The target was a DUF5666 domain-containing protein from Demequina.

Target sequence: MRALTVTVATAAAAALAACGADGSTPEREPEAVGTATAADHGGGATRIAFEPDAGYDYFEGTTFVLDEQVSVGGTVTSASAIESGDRLEVWTGPCAESFPVQCTVEHVEVLD

Starting minibinder: SYFEELVDFYKKNPIPESFRKFQKIFDETKDVELFFKFRDYIKEQGRNTEVLDAFQKKHIGNQ

The two are predicted to dock like this:
């Protein structure tokens, strides 16, 4: 009773941390900013054709692959809800050097 | 100089961020010689230059 009550109540107060669910948004600036020009939700992952904003030409022609490890925030919270025309901020991990680049994705923030 | 700043930044940062720093400077200055110096440096490091080559065609070769 006593140990369970103290531990559970403290852990249940960690629901306040769950209320900060937007804590998955990285604190650093996004690597890529632009617009989804196509979204394909088949095959167990979302594939997003990307059109970078001016200043982000590194990502010209890139397709981002969002598997279940990728967090999504903003106006939607699921990769399956991302649609063509959506504005995106993308945080990447390592990128394979090619043209277009092929980057791991860490987080996507969907702007209105 | 901007070239020394870019090289110092490149040594400390991943390529996406280094390219963005280059592009920010280029967009402000339109310094074509800086672009070629940076590209040559990247090539000398044994890195792929295909993204920089595409940038050249879009922003320099049409100017």
């Amino acid at each position: 009773m006593r140990a369970l009550t103290v531990t559970v109540a403290t852990a249940a107060a960690a629901a306040l941390a769950a209320c900060g669910a937007d804590g998955s948004t990285p604190e650093r600036e996004p690597e890529a900013v632009g617009t989804a020009t196509a979204a394909d939700h088949g095959g167990g992952a979302t594939r997003i054709a990307f059109e970078p904003d001016a200043g982000y030409d590194y990502f010209e022609g890139t397709t981002f692959v969002l598997d279940e490890q990728v967090s999504v925030g903003g106006t939607v919270t699921s990769a399956s809800a991302i649609e063509s025309g959506d504005r995106l901020e993308v945080w990447t991990g390592p990128c394979a050097e090619s043209f277009p680049v092929q980057c791991t994705v860490e987080h996507v923030e969907v702007l209105d | 100089s901007y070239f020394e700043e870019l090289v110092d930044f490149y040594k400390k940062n991943p390529i996406p961020e280094s390219f963005r720093k280059f592009q920010k400077i280029f967009d402000e200055t339109k310094d074509v010689e800086l672009f070629f110096k940076f590209r040559d440096y990247i090539k000398e490091q044994g890195r792929n230059t295909e993204v920089l080559d595409a940038f050249q065609k879009k922003h320099i070769g049409n100017q």

Every structure and binding effect described here was computed rather than measured, so however plausible, each remains a prediction.

We began with P16I/A54L/F55R. In the binder's helix 2, P16 rested on the target's Y58 and F59; in helix 4, A54 lay against target F99 and F55 grazed target D57. Computed binding went down sharply, and the variant had no reliable placement on the target. Bulkier side chains may have crowded the interface, but we could not blame any one mutation.

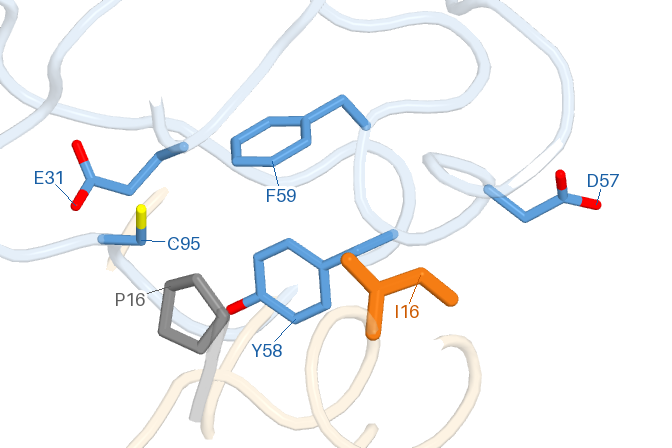
P16I overlaid on the earlier pose, with the old side chain gray, the new one orange, and target E31, D57, Y58, F59 and C95 blue. Each close-up shows one of several predicted models, with close polar atoms joined by dashes; only those that persist from model to model count as bonds in the text.

Next came V51P, at a helix 4 valine that leaned on target Y58. The predicted loss was large. No convincing complex emerged, probably because proline, which lacks a backbone amide hydrogen, disturbed the helix as well as the packing against the tyrosine.

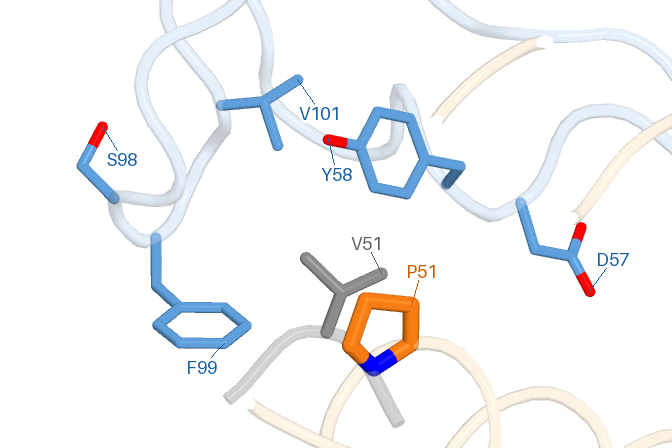
V51P with target D57, Y58, S98, F99 and V101.

P14S changed a loop residue just before helix 2 that had no lasting contact with the target. It was predicted to improve binding and became the best design so far. Serine made no steady contact either, so the contacts did not explain the gain; perhaps a more flexible loop let helix 2 settle better.

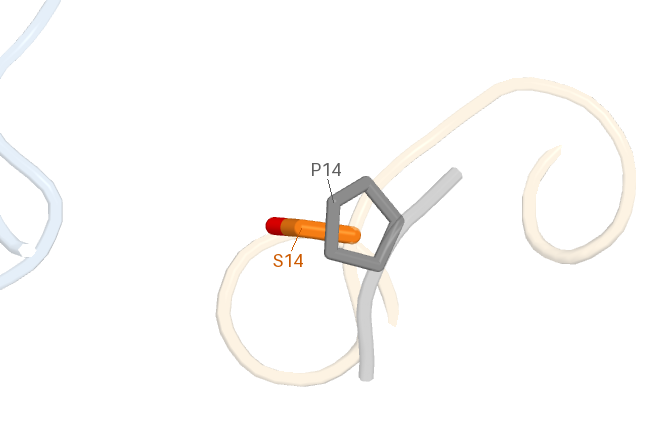
P14S, with no target residue near enough to draw.

On that background, F19L replaced a helix 2 ring that lay against target D57 and Y58. The variant badly underperformed in silico. It could not be placed with confidence, suggesting that leucine, although hydrophobic, was a poor substitute for the broad, flat face of phenylalanine.

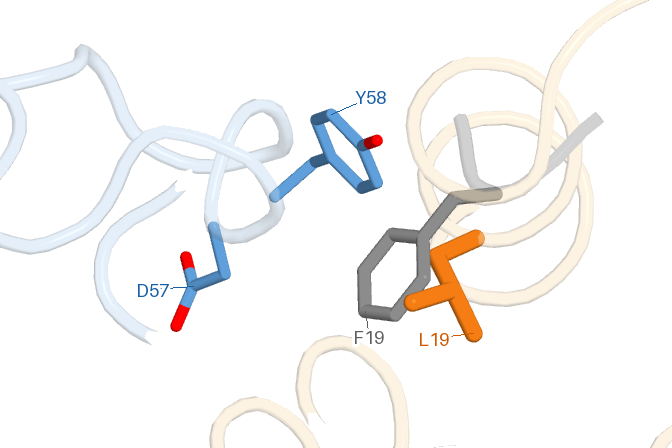
F19L overlaid on the earlier pose, beside target D57 and Y58.

I15P altered the start of helix 2, where isoleucine touched target Y58. Computed binding went up, and the mutation was kept alongside P14S. Proline touched both Y58 and E97 of the target, while binder R47 stopped packing against E97 and binder N48 lost its backbone hydrogen bond to it. A helix's first turn generally accommodates proline well, so here its rigidity may have helped shape the contact surface.

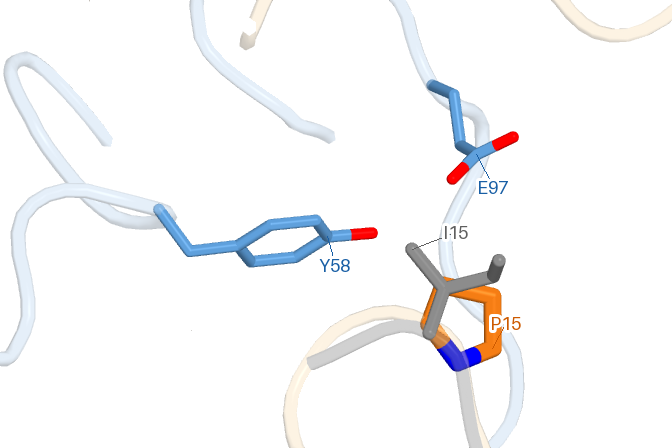
I15P with target Y58 and E97.

Then came P16L/E17R/L52F. In helix 2, P16 by now nestled against target E31, Y58 and F59, and E17 held its negative charge close to that same E31; L52, in helix 4, had no stable target contact. This variant was superior by the score and became the best design so far, with all three mutations carried forward.

Leucine kept the proline's partners, and binder R17 formed a salt bridge with target E31, despite lying near the positive target R28. Elsewhere, binder N48 gained a hydrogen bond to the backbone of target E97, and binder F55 and H59 settled against target D57. Packing was lost between binder P15 and target Y58, and between binder E50 and target S98. Turning repulsion into attraction at E31 was an appealing explanation, but the three mutations came together, so none could take sole credit.

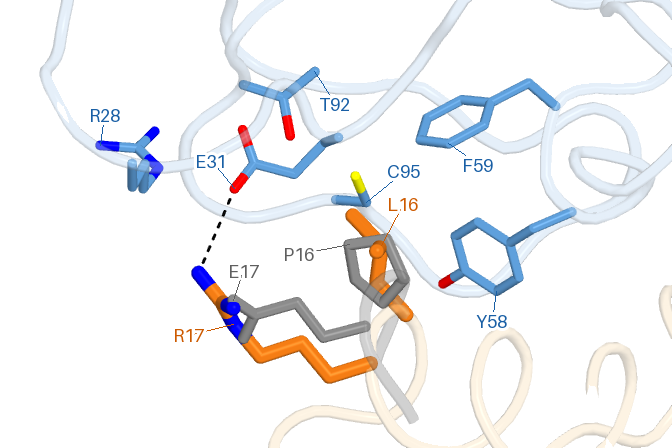
P16L and E17R with target R28, E31, Y58, F59, T92 and C95.

In K21Y/V32P/H59Y, the binder's K21 in helix 2 and V32 in helix 3 had no regular target partners, whereas its H59 in helix 4 lay against target D57 and hydrogen-bonded to it. The combination was predicted to impair binding severely. Tyrosine kept both interactions, though binder F55 lost its contact with D57. Either a proline in helix 3 or the larger ring at position 59 could have been responsible, and K21Y could not be excluded.

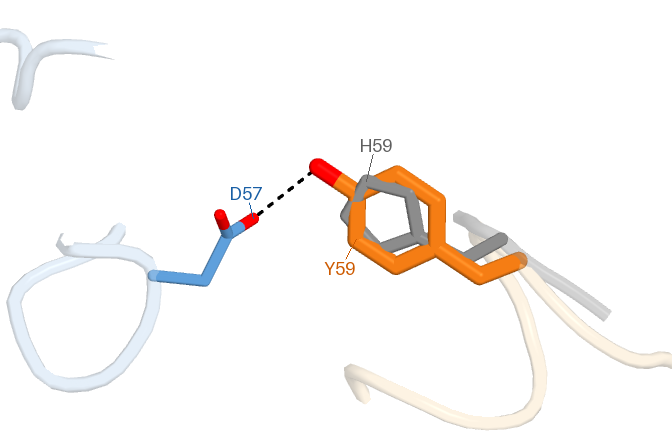
H59Y, from K21Y/V32P/H59Y, with target D57.

H59Y was then made alone, replacing the same histidine beside target D57. Computed binding again fell steeply, so this mutation was enough by itself for a large predicted loss. Yet tyrosine still touched D57 and hydrogen-bonded to it, leaving the result unexplained by the contacts. Possibly the smaller histidine made that bond with better geometry.

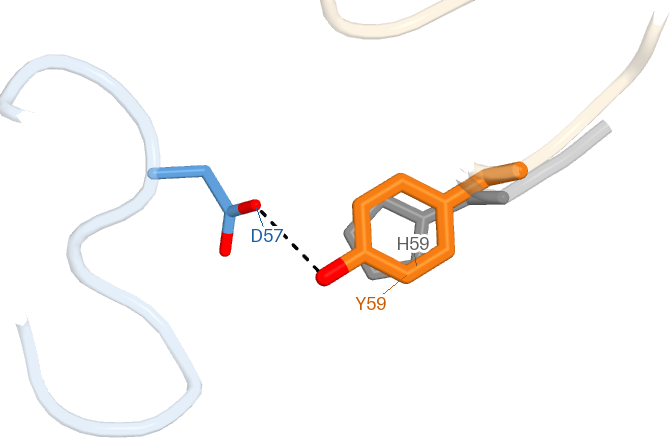
H59Y alone, with target D57.

We turned to L16P/D27E/F38Y. Binder L16 sat against target E31, Y58 and F59; D27, also in helix 2, just brushed target G55; and F38, in helix 3, had no persistent target contact. The variant was far inferior by the score and had no dependable pose. Reverting the leucine might have cost packing, or the added hydroxyl at position 38 might have unsettled the binder's own fold.

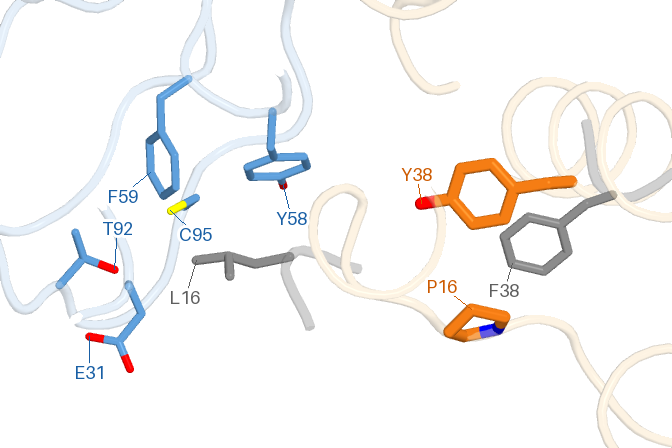
L16P and F38Y overlaid on the earlier pose, with target E31, Y58, F59, T92 and C95.

L16P/V32P/H59Y changed that same leucine, the helix 3 valine with no target partner, and the histidine bonded to target D57. The result was a large predicted loss. The binder shifted, leaving none of the new residues in steady contact with the target. Its F19 and F55 came off target D57, and its N48 lost the hydrogen bond to the backbone of target E97. H59Y probably contributed, given its effect alone, and the prolines may have helped displace the helices.

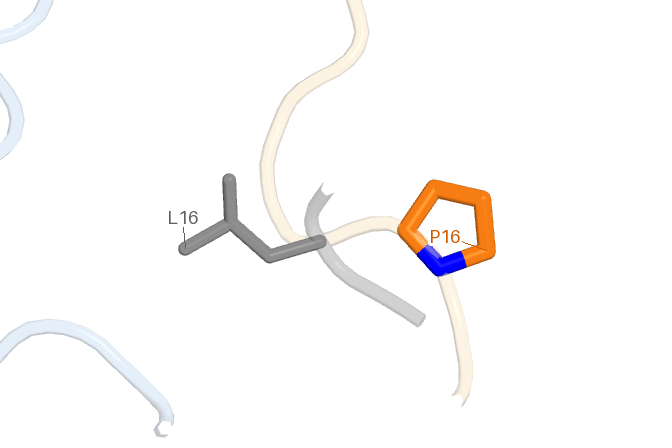
L16P with the old binder overlaid on the new pose and no target residue within drawing range.

K58Y replaced a helix 4 lysine that formed salt bridges with target D57 and E60. Computed binding dropped far below that of the best design so far. No trustworthy pose remained, most likely because a neutral ring could not replace a positive charge reaching toward two acidic side chains.

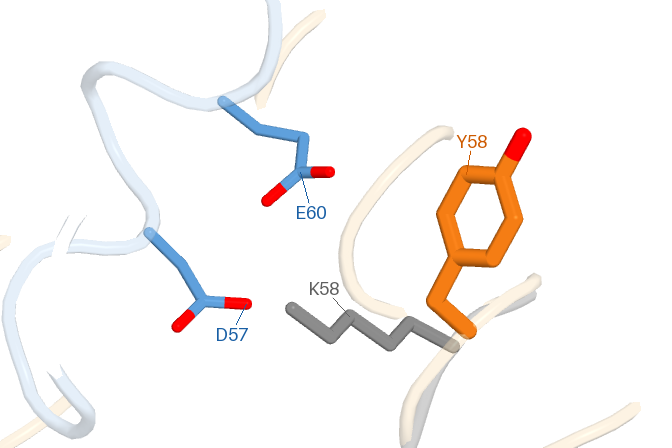
K58Y overlaid on the earlier pose, with target D57 and E60.

L16P/K21Y/D27E lay wholly in helix 2, changing the leucine on target E31, Y58 and F59, a lysine with no steady partner, and the aspartate skimming target G55. Predicted binding was essentially unchanged, and the variant was not adopted. Proline kept the leucine's partners, tyrosine found none, and glutamate still only skimmed G55. Binder P15 and E50 regained their contacts with target Y58 and S98, respectively, and binder R17 hydrogen-bonded to the backbone of target E29, while binder N48 lost its bond to the backbone of target E97.

So leucine at position 16 seemed dispensable. Because L16P and D27E were tolerated here, F38Y also became the likeliest cause of the predicted loss in L16P/D27E/F38Y, although it had not been isolated.

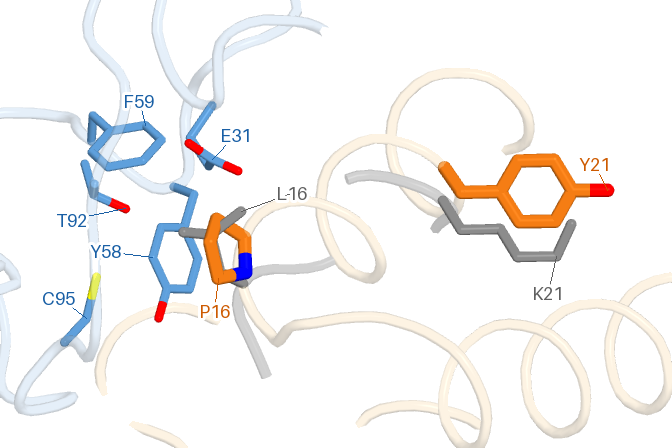
L16P and K21Y with target E31, Y58, F59, T92 and C95.

Q23L changed a helix 2 glutamine that touched target G55 and D57 and hydrogen-bonded to both the backbone and side chain of D57. It was predicted to impair binding greatly. The variant had no well-defined position on the target, plausibly because leucine's side chain could make neither bond and left those polar groups without a partner.

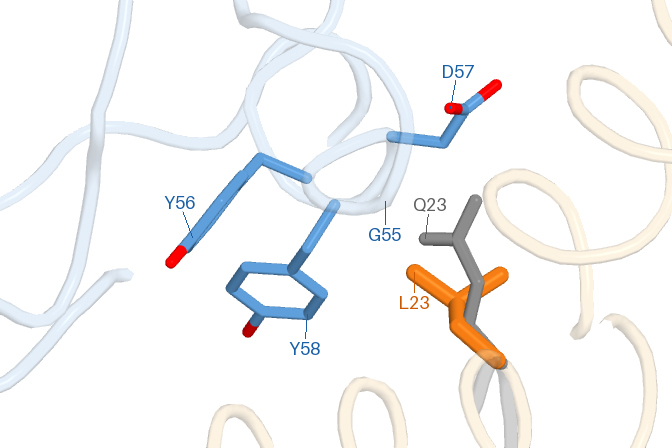
Q23L overlaid on the earlier pose, with target G55, Y56, D57 and Y58.

F19Y added a hydroxyl to the helix 2 ring resting on target D57 and Y58. This variant underperformed in silico by a wide margin. Tyrosine kept both partners, and binder R20 even gained packing against target E31 and a hydrogen bond to its backbone, but binder F55 lost touch with target D57. Those changes hardly explained so large an effect. Taken with F19L, the result suggested a site suited to a flat ring without a polar tip.

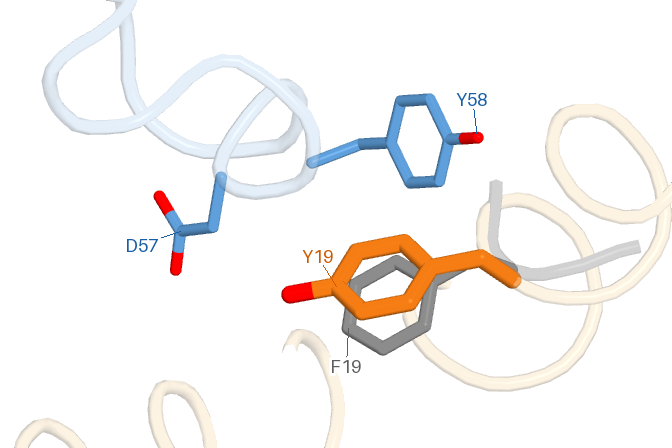
F19Y with target D57 and Y58.

In R47E/A54Y/H59K, the binder's loop residue R47 had formed a salt bridge with target E97, while in helix 4, A54 had touched target F99 and H59 had rested on and hydrogen-bonded to target D57. A large predicted loss followed, with no credible arrangement of the complex. Repulsion from E97, crowding at F99 and removal of the histidine were all reasonable causes that this variant could not separate.

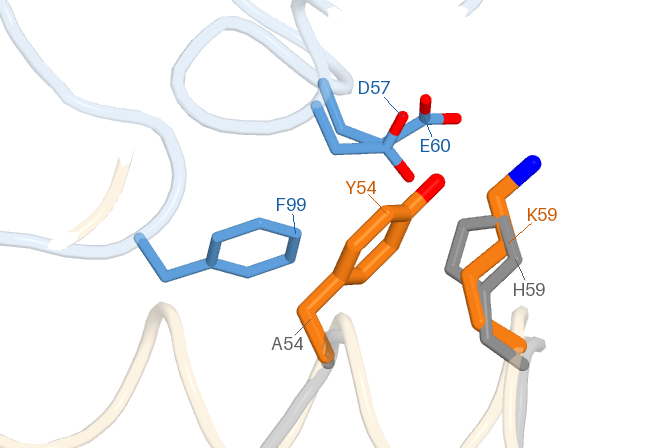
H59K and A54Y overlaid on the earlier pose, with target D57, E60 and F99.

D27N neutralized the helix 2 aspartate that lightly touched target G55. Computed binding went down, and the mutation was not kept. Asparagine had no steady target contact, but losing so faint a touch was a thin explanation. Since glutamate had been tolerated here in one combination, the negative charge itself may have mattered.

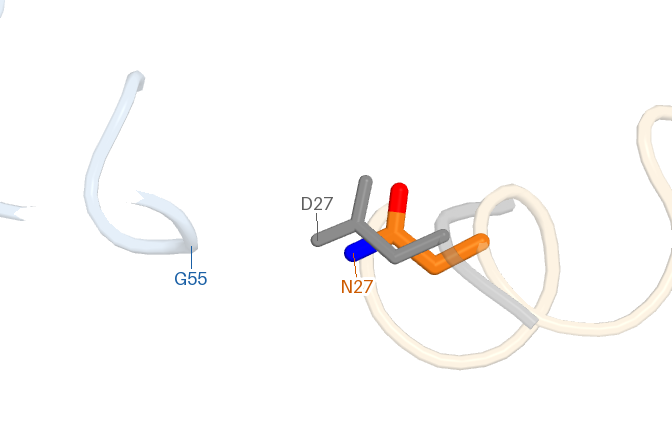
D27N with target G55.

The best design overall carried P14S/I15P/P16L/E17R/L52F. It far outperformed the starting design in silico, and its interface was predicted with confidence.

Final sequence: SYFEELVDFYKKNSPLRSFRKFQKIFDETKDVELFFKFRDYIKEQGRNTEVFDAFQKKHIGNQ

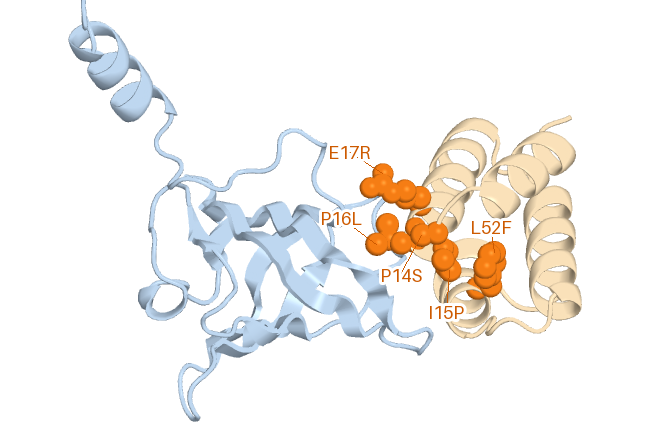
The whole final complex, with the target pale blue, the binder pale orange, and side chains that differ from the start as orange spheres.

So what did this target want from a binder? The predictions favored helices 2 and 4 gathered around the target's D57 and Y58 loop. On the binder, that meant phenylalanine at 19 for packing, glutamine at 23 and histidine at 59 for hydrogen bonds, lysine at 58 for target D57 and E60, and valine at 51 against target Y58. With less certainty, they favored arginines at 17 and 47 facing target E31 and E97, a small residue at 54 against target F99, and an acidic one at 27. Binder N48 and E50 added hydrogen bonds to the target's backbone, although neither was varied. At the entrance to helix 2, serine at 14 and proline at 15 each brought a predicted gain, while 16 appeared to accept leucine or proline.

The predictions argued against proline at 51, tyrosine at 19, 58 or 59, and leucine at 19 or 23. Around target D57, even a replacement that kept the same partners could bring a large predicted loss, so side-chain size and shape seemed to matter alongside chemistry.